# Designing a minibinder for a Bacillota nucleotidyltransferase domain-containing protein

The surface covered on this target, a nucleotidyltransferase domain-containing protein from Bacillota, centres on the hydrophobic face of a helix and a neighbouring strand. Aspartates line one side, and a patch of tyrosines and aliphatic residues lies farther along. The binder is a 64-residue miniprotein that meets this surface with two helices. All structures and binding outcomes here come from a prediction model, and none has been measured in the laboratory.

Target sequence: MGQYQQKTPEFLIEYVKRISTILQDDFIAAKLYGSFARGEQTDDSDIDIVIFTKKTQDQYISLMKKIVDVTMEYNDKYNVWISPVFQNYELFKQREKIVPYYQNIQKEGIRIG

Starting binder: QEEKKRKKKERKLKQMERFFKRYIQILIQLLQFPTDPDERKEYYKAIHPLIPFFREFIKEFEDQ

Backbone model:
């Protein structure tokens, strides 16, 4: 009686947990989107993940280094191309029905953390 | 051991290239949509901190 949808790989859930630990209270949510969320991925496809945050990105340069290091760890271990992007959540909510990039996330995004 | 180290460096550089391209693609999408000037400024604020990060990556690559 399980769901018909594709299961999110366990390593992506683990990856997002590592990211949320780095971001602490600033972390709101993460969604898988793009070809991987639609089940249309190829071996060379990015695994597109949007990470919603409370603050703007202008103070995250040192955290970005840590995020990239963790991302590369998982990409190397599982031979994939995770591509994280930070997004201020309030701006996304304001524009999600208008901006095509945000519309795609809203329509096809799969909550993974 | 040297081949393994070389492949790891090549993959790291390819990952950084993919990160940079993805962020630029997203910025282009955000800036192409008709928005008022204040909203465009907010999109730049979302991307602006990444510019020095990518510049440092390019510097490291050129210096080996």
């Amino acid at each position: 009686m399980g769901q018909y949808q594709q299961k999110t790989p366990e390593f992506l859930i683990e990856y997002v947990k590592r990211i949320s630990t780095i971001l602490q209270d600033d972390f709101i949510a993460a969604k898988l989107y793009g070809s991987f969320a639609r089940g249309e991925q190829t071996d060379d496809s990015d695994i597109d993940i949007v990470i919603f945050t409370k603050k703007t990105q202008d103070q995250y340069i040192s955290l970005m280094k840590k995020i990239v290091d963790v991302t590369m760890e998982y990409n190397d271990k599982y031979n994939v191309w995770i591509s994280p992007v930070f997004q201020n959540y309030e701006l996304f909510k304001q524009r999600e029905k208008i901006v095509p990039y945000y519309q795609n996330i809203q329509k096809e995004g799969i909550r993974i953390g | 051991q040297e081949e393994k180290k070389r492949k790891k460096k090549e993959r790291k550089l390819k990952q950084m290239e993919r990160f940079f391209k993805r962020y630029i693609q997203i910025l282009i999408q955000l800036l192409q949509f008709p928005t008022d000037p204040d909203e465009r400024k907010e999109y730049y604020k979302a991307i602006h901190p990444l510019i020095p990060f990518f510049r440092e990556f390019i510097k490291e690559f050129e210096d080996q």

Each trial mutates the template, the best design so far. Mutations are always in the binder, and target residues are identified as such.

## The second helix and the ends of the first

Trial 1, E42S, is predicted to be neutral. Neither glutamate nor serine at this second-helix position keeps a steady contact with the target, so the starting design remains the template.

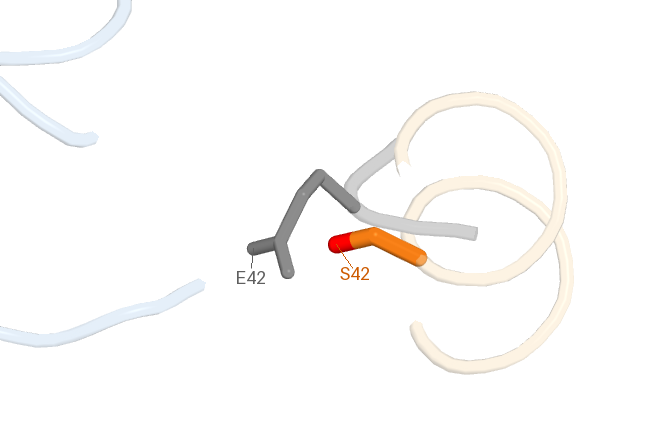
E42S, with the old side chain gray and the new one orange; target residues, blue in close-ups, are too distant to be drawn here. Only one of the repeated predictions is pictured each time, with dashes for its possible hydrogen bonds; the discussion ignores those that don't recur across predictions.

Trial 2 combines K12D and I26V and comes out ahead in the prediction. Position 12 still rests on target M72, and position 26 on target V85 and Y101. Binder R22 gains a salt bridge to target D46, which may help, but D12 sits near the like charge of target D76, so the cause is unclear. Both mutations enter the template.

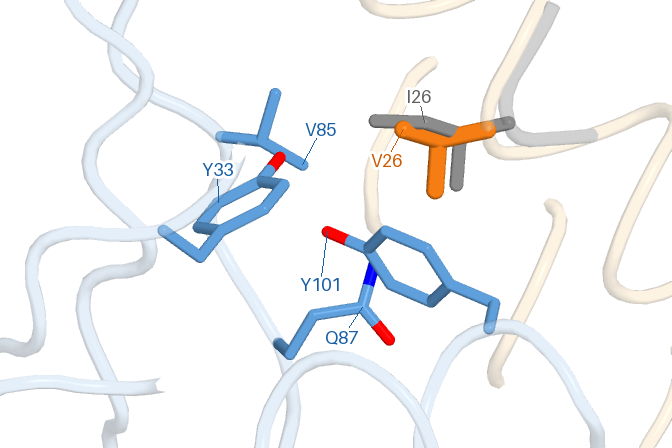
I26V beside target Y33, V85, Q87 and Y101.

## The first helix along the aspartates and strand

Trial 3, with K8E, R11E and R22Q, is a large predicted loss. In the template, K8 grazes target D76, R11 pairs with that aspartate, and R22 bridges to target D46 and D48. The variant cannot be placed reliably on the target. Trading positive charges for negative or neutral ones probably suits this acidic surface poorly.

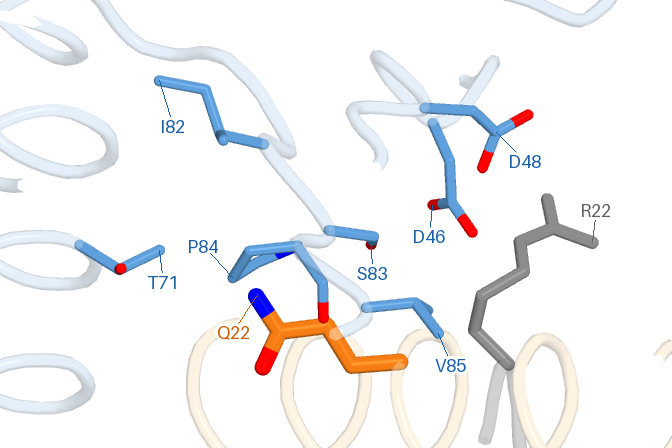
R22Q, overlaid on the earlier design's pose, near target D46, D48 and S83.

Trial 4 makes R11L, Q15N and Y43Q and ranks far lower. The template's R11 and Q15 form polar bonds around target N75 and D76, while Y43 lies against target L91. Leucine cannot supply arginine's bonds and asparagine has less reach than glutamine, but with no dependable model of the complex these are only possible causes.

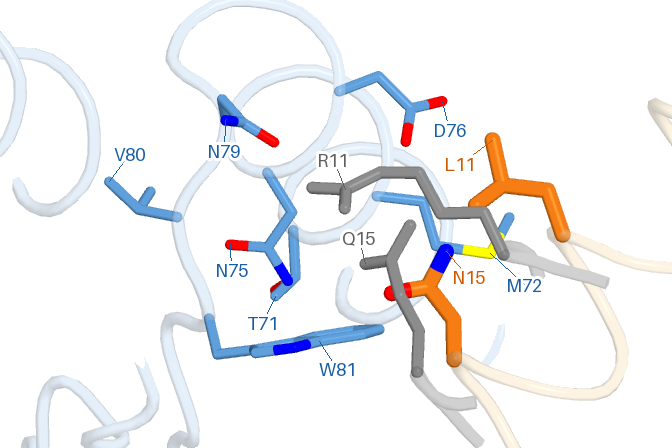
Q15N and R11L with target M72, N75, D76 and W81.

Trial 5 brings together Q15T, Y23N and E42S and is predicted to strengthen binding. T15 keeps the hydrogen bond to target N75 and lies against target T71 and M72, giving up target D76 and W81. N23 bonds to the backbone of target P84, where tyrosine reached that of target F86. Compact polar groups may fit better here, and S42 still has no steady partner. All three mutations are carried forward.

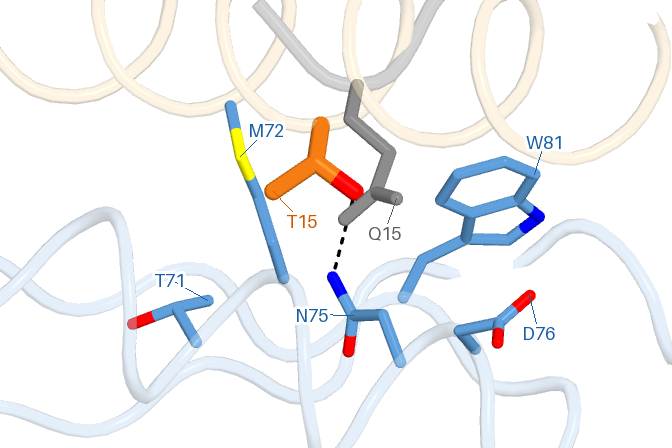
Q15T among target T71, M72, N75, D76 and W81.

## The hydrophobic centre and the tyrosine patch

Trial 6, F19Y with F53W, ranks level with the template and is not kept. Y19 retains target V68 and P84 but loses target M64, while W53 covers target M64, K65 and V68 as phenylalanine did. The larger aromatics seem tolerated without adding anything.

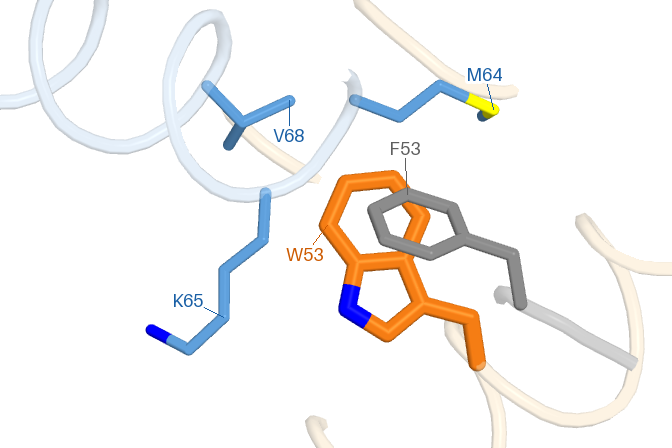
F53W against target M64, K65 and V68.

Trial 7 pairs V26W with Y43R and is predicted to weaken binding. Where valine touched only target Y101, tryptophan extends to target Y33, V50, V85 and I105 and hydrogen-bonds to target Q87. R43, meanwhile, loses tyrosine's contact with target L91. Either that loss or crowding at position 26 could outweigh the broader contact.

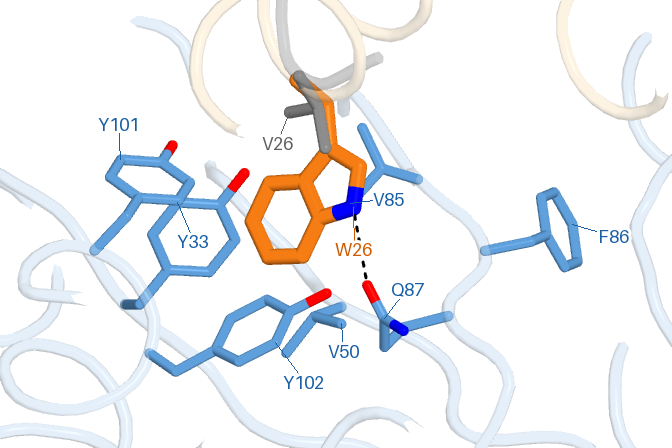
V26W among target Y33, V50, V85, Q87 and Y101.

Trial 8, N23L with F53V, makes little predicted difference, and the template stands. L23 exchanges a backbone hydrogen bond at target P84 for contact with target M64. V53 gives up phenylalanine's packing and only brushes target I61. New contacts elsewhere, including binder F19 on target I67, may compensate.

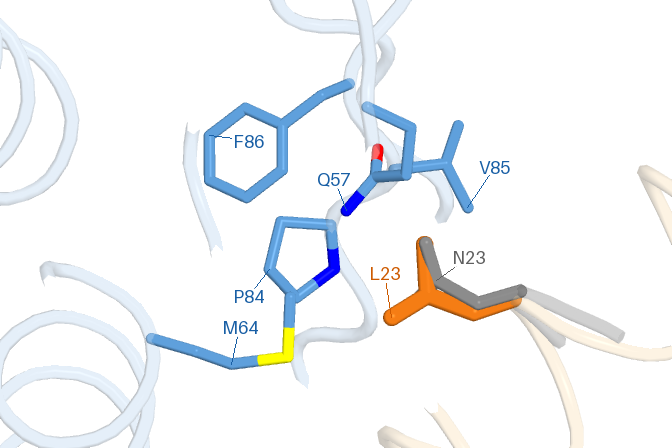
N23L near target M64, P84, V85 and F86.

## The acidic loop and its neighbours

Trial 9 introduces R22W, N23T and L30R and falls far behind in the prediction. The mutations remove the charge that pairs with target D46 and D48, shorten the side chain that bonds to the target strand, and put a charge where leucine met target Y102. Any could matter, since the variant has no trustworthy bound arrangement to inspect.

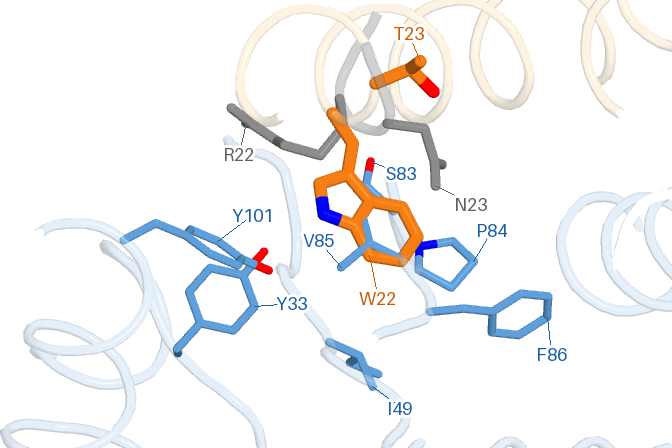
R22W and N23T, overlaid on the earlier design's pose, near target S83, P84, V85 and F86.

Trial 10, comprising R18W, L50I and F57M, is predicted to be strongly deleterious. R18 forms salt bridges with target D44 and D46 and leans on target W81, whereas tryptophan hardly engages them. I50 has only a glancing contact with target M64, and position 57 shifts from target M72 to V68. Lost charge pairing and looser packing may both contribute.

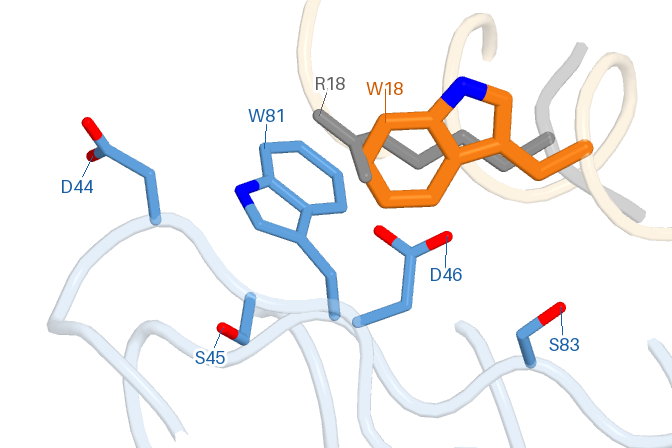
R18W beside target D44, D46 and W81.

Trial 11 applies D12Q, K14Q and R18Y and ranks far below the template. The glutamines preserve the contacts with target M72 and W81. Y18 lies against target D46 and W81 but lacks arginine's salt bridges and its bond to the backbone of target D44. Losing these with no new charge pair elsewhere is a plausible cause.

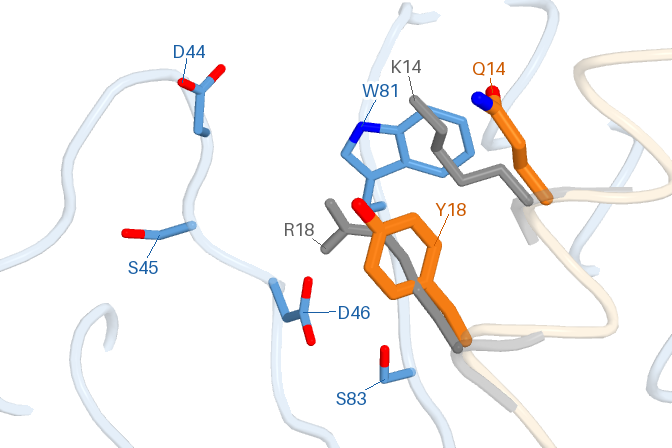
R18Y and K14Q near target D44, D46 and W81.

## From the tyrosine patch to the second helix

Trial 12, V26N alone, is a predicted loss. Asparagine keeps the contact with target Y101 and adds target V85, but makes no hydrogen bond to the target. Its amide probably gives up water in a setting better suited to an aliphatic side chain.

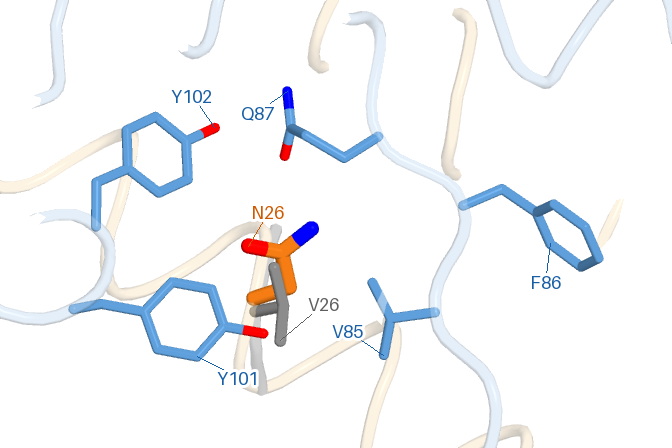
V26N with target V85, Q87, Y101 and Y102.

Trial 13 combines K8R, P52A and F53V for a predicted gain. R8 forms a salt bridge with target D76, where lysine had no steady partner. A52 lightly touches target I61 and may steady the second helix by replacing proline. V53 keeps target M64 but leaves target K65 and V68. The contributions cannot be separated, and all three mutations join the template.

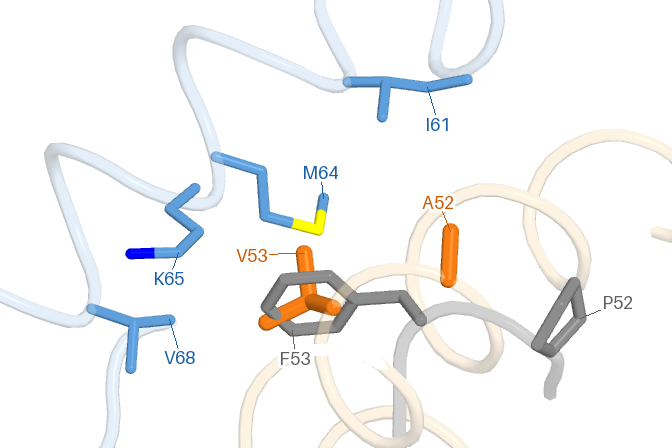
F53V and P52A facing target I61, M64, K65 and V68.

Trial 14, P49Q, ranks higher and becomes the template. Glutamine rests on target I61 just as proline did, so the benefit may come from a more regular helix that seats the binder differently. Binder F19 now reaches target I67 and F86, and N23 bonds to target Q57, although V53 loses target M64 and F57 loses target M72.

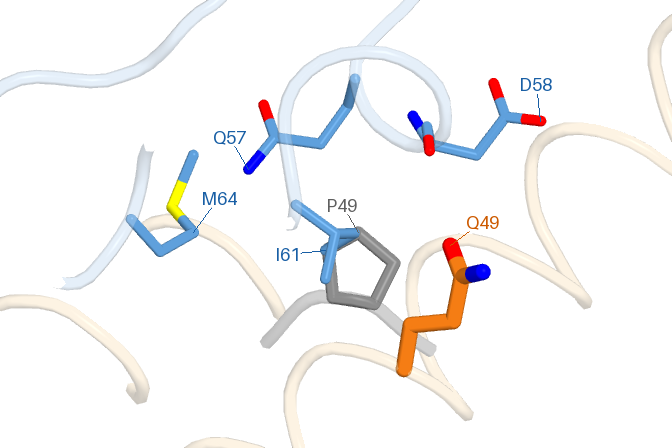
P49Q near target Q57, D58, I61 and M64.

## The centre and margins of the interface

Trial 15, with R18K, F19Y and F33L, is predicted to weaken binding greatly. K18 pairs with target D46 and D48 but leaves target D44 and W81. Y19 bonds to the backbone of target Y60 and loses target I67, V68 and P84. In the binder's connecting loop, L33 meets target I98 in place of R95, V99 and P100. Together these changes suggest a shifted, poorer fit.

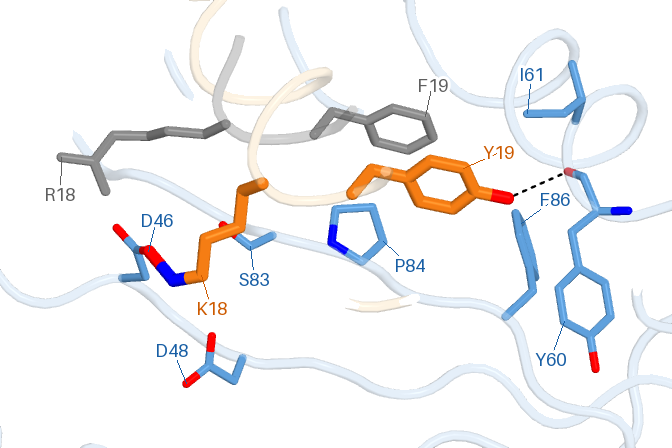
F19Y and R18K with target D46, D48, Y60 and F86.

Trial 16, F33S with Y43F, is neutral in the prediction and is not adopted. S33 retains only target V99, while F43 settles against target L91, which tyrosine merely skimmed. The ring at position 33 appears dispensable, at least in this pairing.

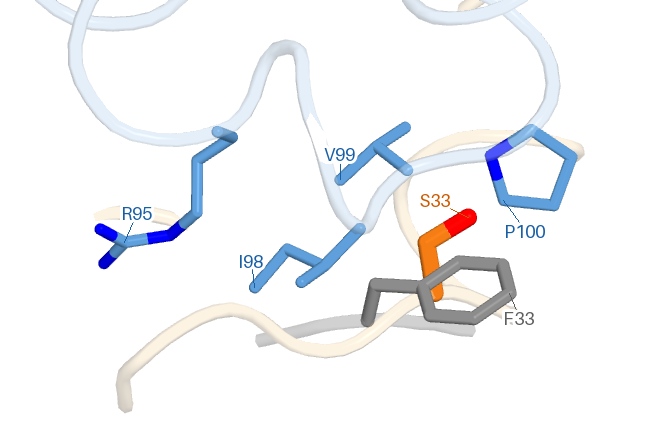
F33S beside target R95, I98, V99 and P100.

Trial 17, Q1S, leaves the ranking essentially unchanged, and the template stays. Neither residue at the binder's N-terminus has a lasting contact with the target.

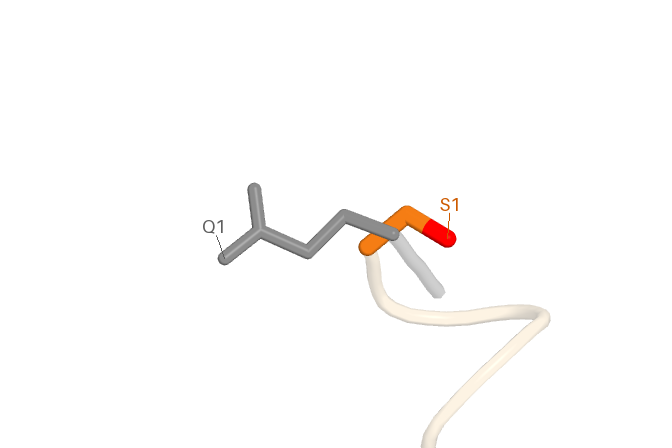
Q1S, with no target residue near enough to be drawn.

Trial 18 makes F19Y, N23F and L30V and comes out far behind in the prediction. Y19 loses target M64, I67 and F86, while V30 still meets target Y102. F23 stays on target V85 but cannot reproduce asparagine's hydrogen bonds to target Q57 and the backbone of target P84 and F86. Since leucine at 23 and tyrosine at 19 each appeared in a neutral trial, their combined bulk here may matter as well as the missing bonds.

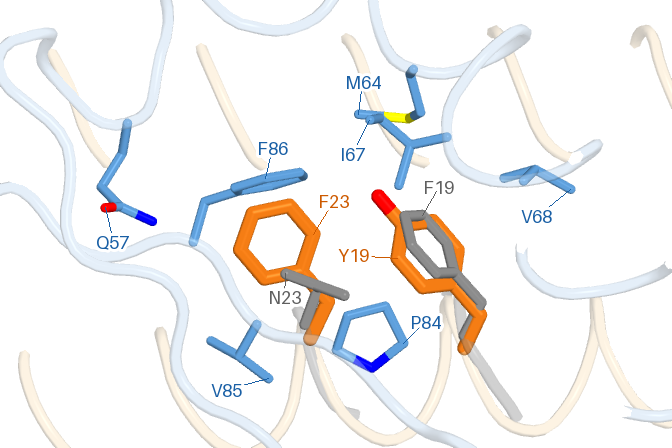
F19Y and N23F among target Q57, M64, I67, P84 and F86.

Trial 19, R18V with F57R, ranks about even with the template and is not retained. V18 abandons target D44, D46 and W81 and scarcely reaches target S83. R57 keeps target K65, loses target V68 and forms a salt bridge with target D69, while binder Q29 gains contacts along target V99 to Y101. These additions may offset the loss, so R18 is not required in every context.

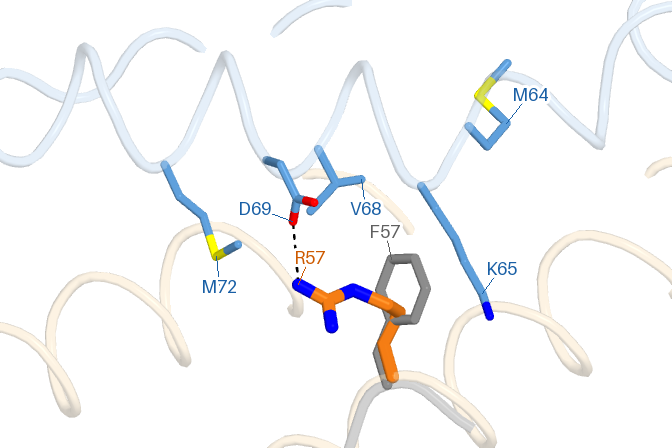
F57R near target K65, V68 and D69.

## What the target wants from a binder

The best design is the template from trial 14, which ranks far above the start and has a confidently predicted interface. It carries K8R, K12D, Q15T, Y23N, I26V, E42S, P49Q, P52A and F53V.

Final binder: QEEKKRKRKERDLKTMERFFKRNIQVLIQLLQFPTDPDERKSYYKAIHQLIAVFREFIKEFEDQ

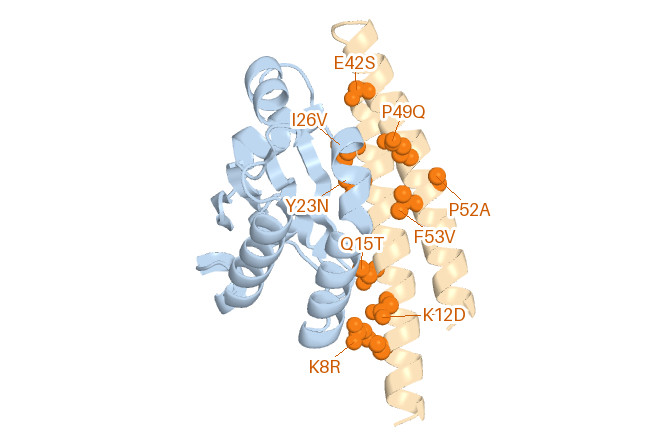
The final complex, with the target pale blue, the binder pale orange and side chains that differ from the start as orange spheres.

The predictions favor a first helix that presents arginines to the target's acidic side: R8 to target D76, R11 to the region of target N75 to W81, R18 to target D44 and D46, and R22 to target D46 and D48. Variants that replace R11, R18 or R22 rank far lower, except for R18V with F57R, though all carry other mutations too.

At the centre, they favor phenylalanine at 19 against target M64, I67, V68 and P84, flanked by compact hydrogen-bonding residues, T15 for target N75 and N23 for the strand backbone. The tyrosine patch appears to suit aliphatic side chains, with V26 on target Y101 and L30 on target Y102. On the second helix, L50 and F57 cover the target's helical face, and glutamine in place of proline at 49 is the only predicted gain isolated to one mutation. Positions 1, 42 and 53 appear permissive.

The predictions argue against stripping positive charge from the face that meets the aspartates and against a polar amide at 26. More tentatively, they disfavor added bulk at 23 and 26, even when a larger side chain touches more of the target.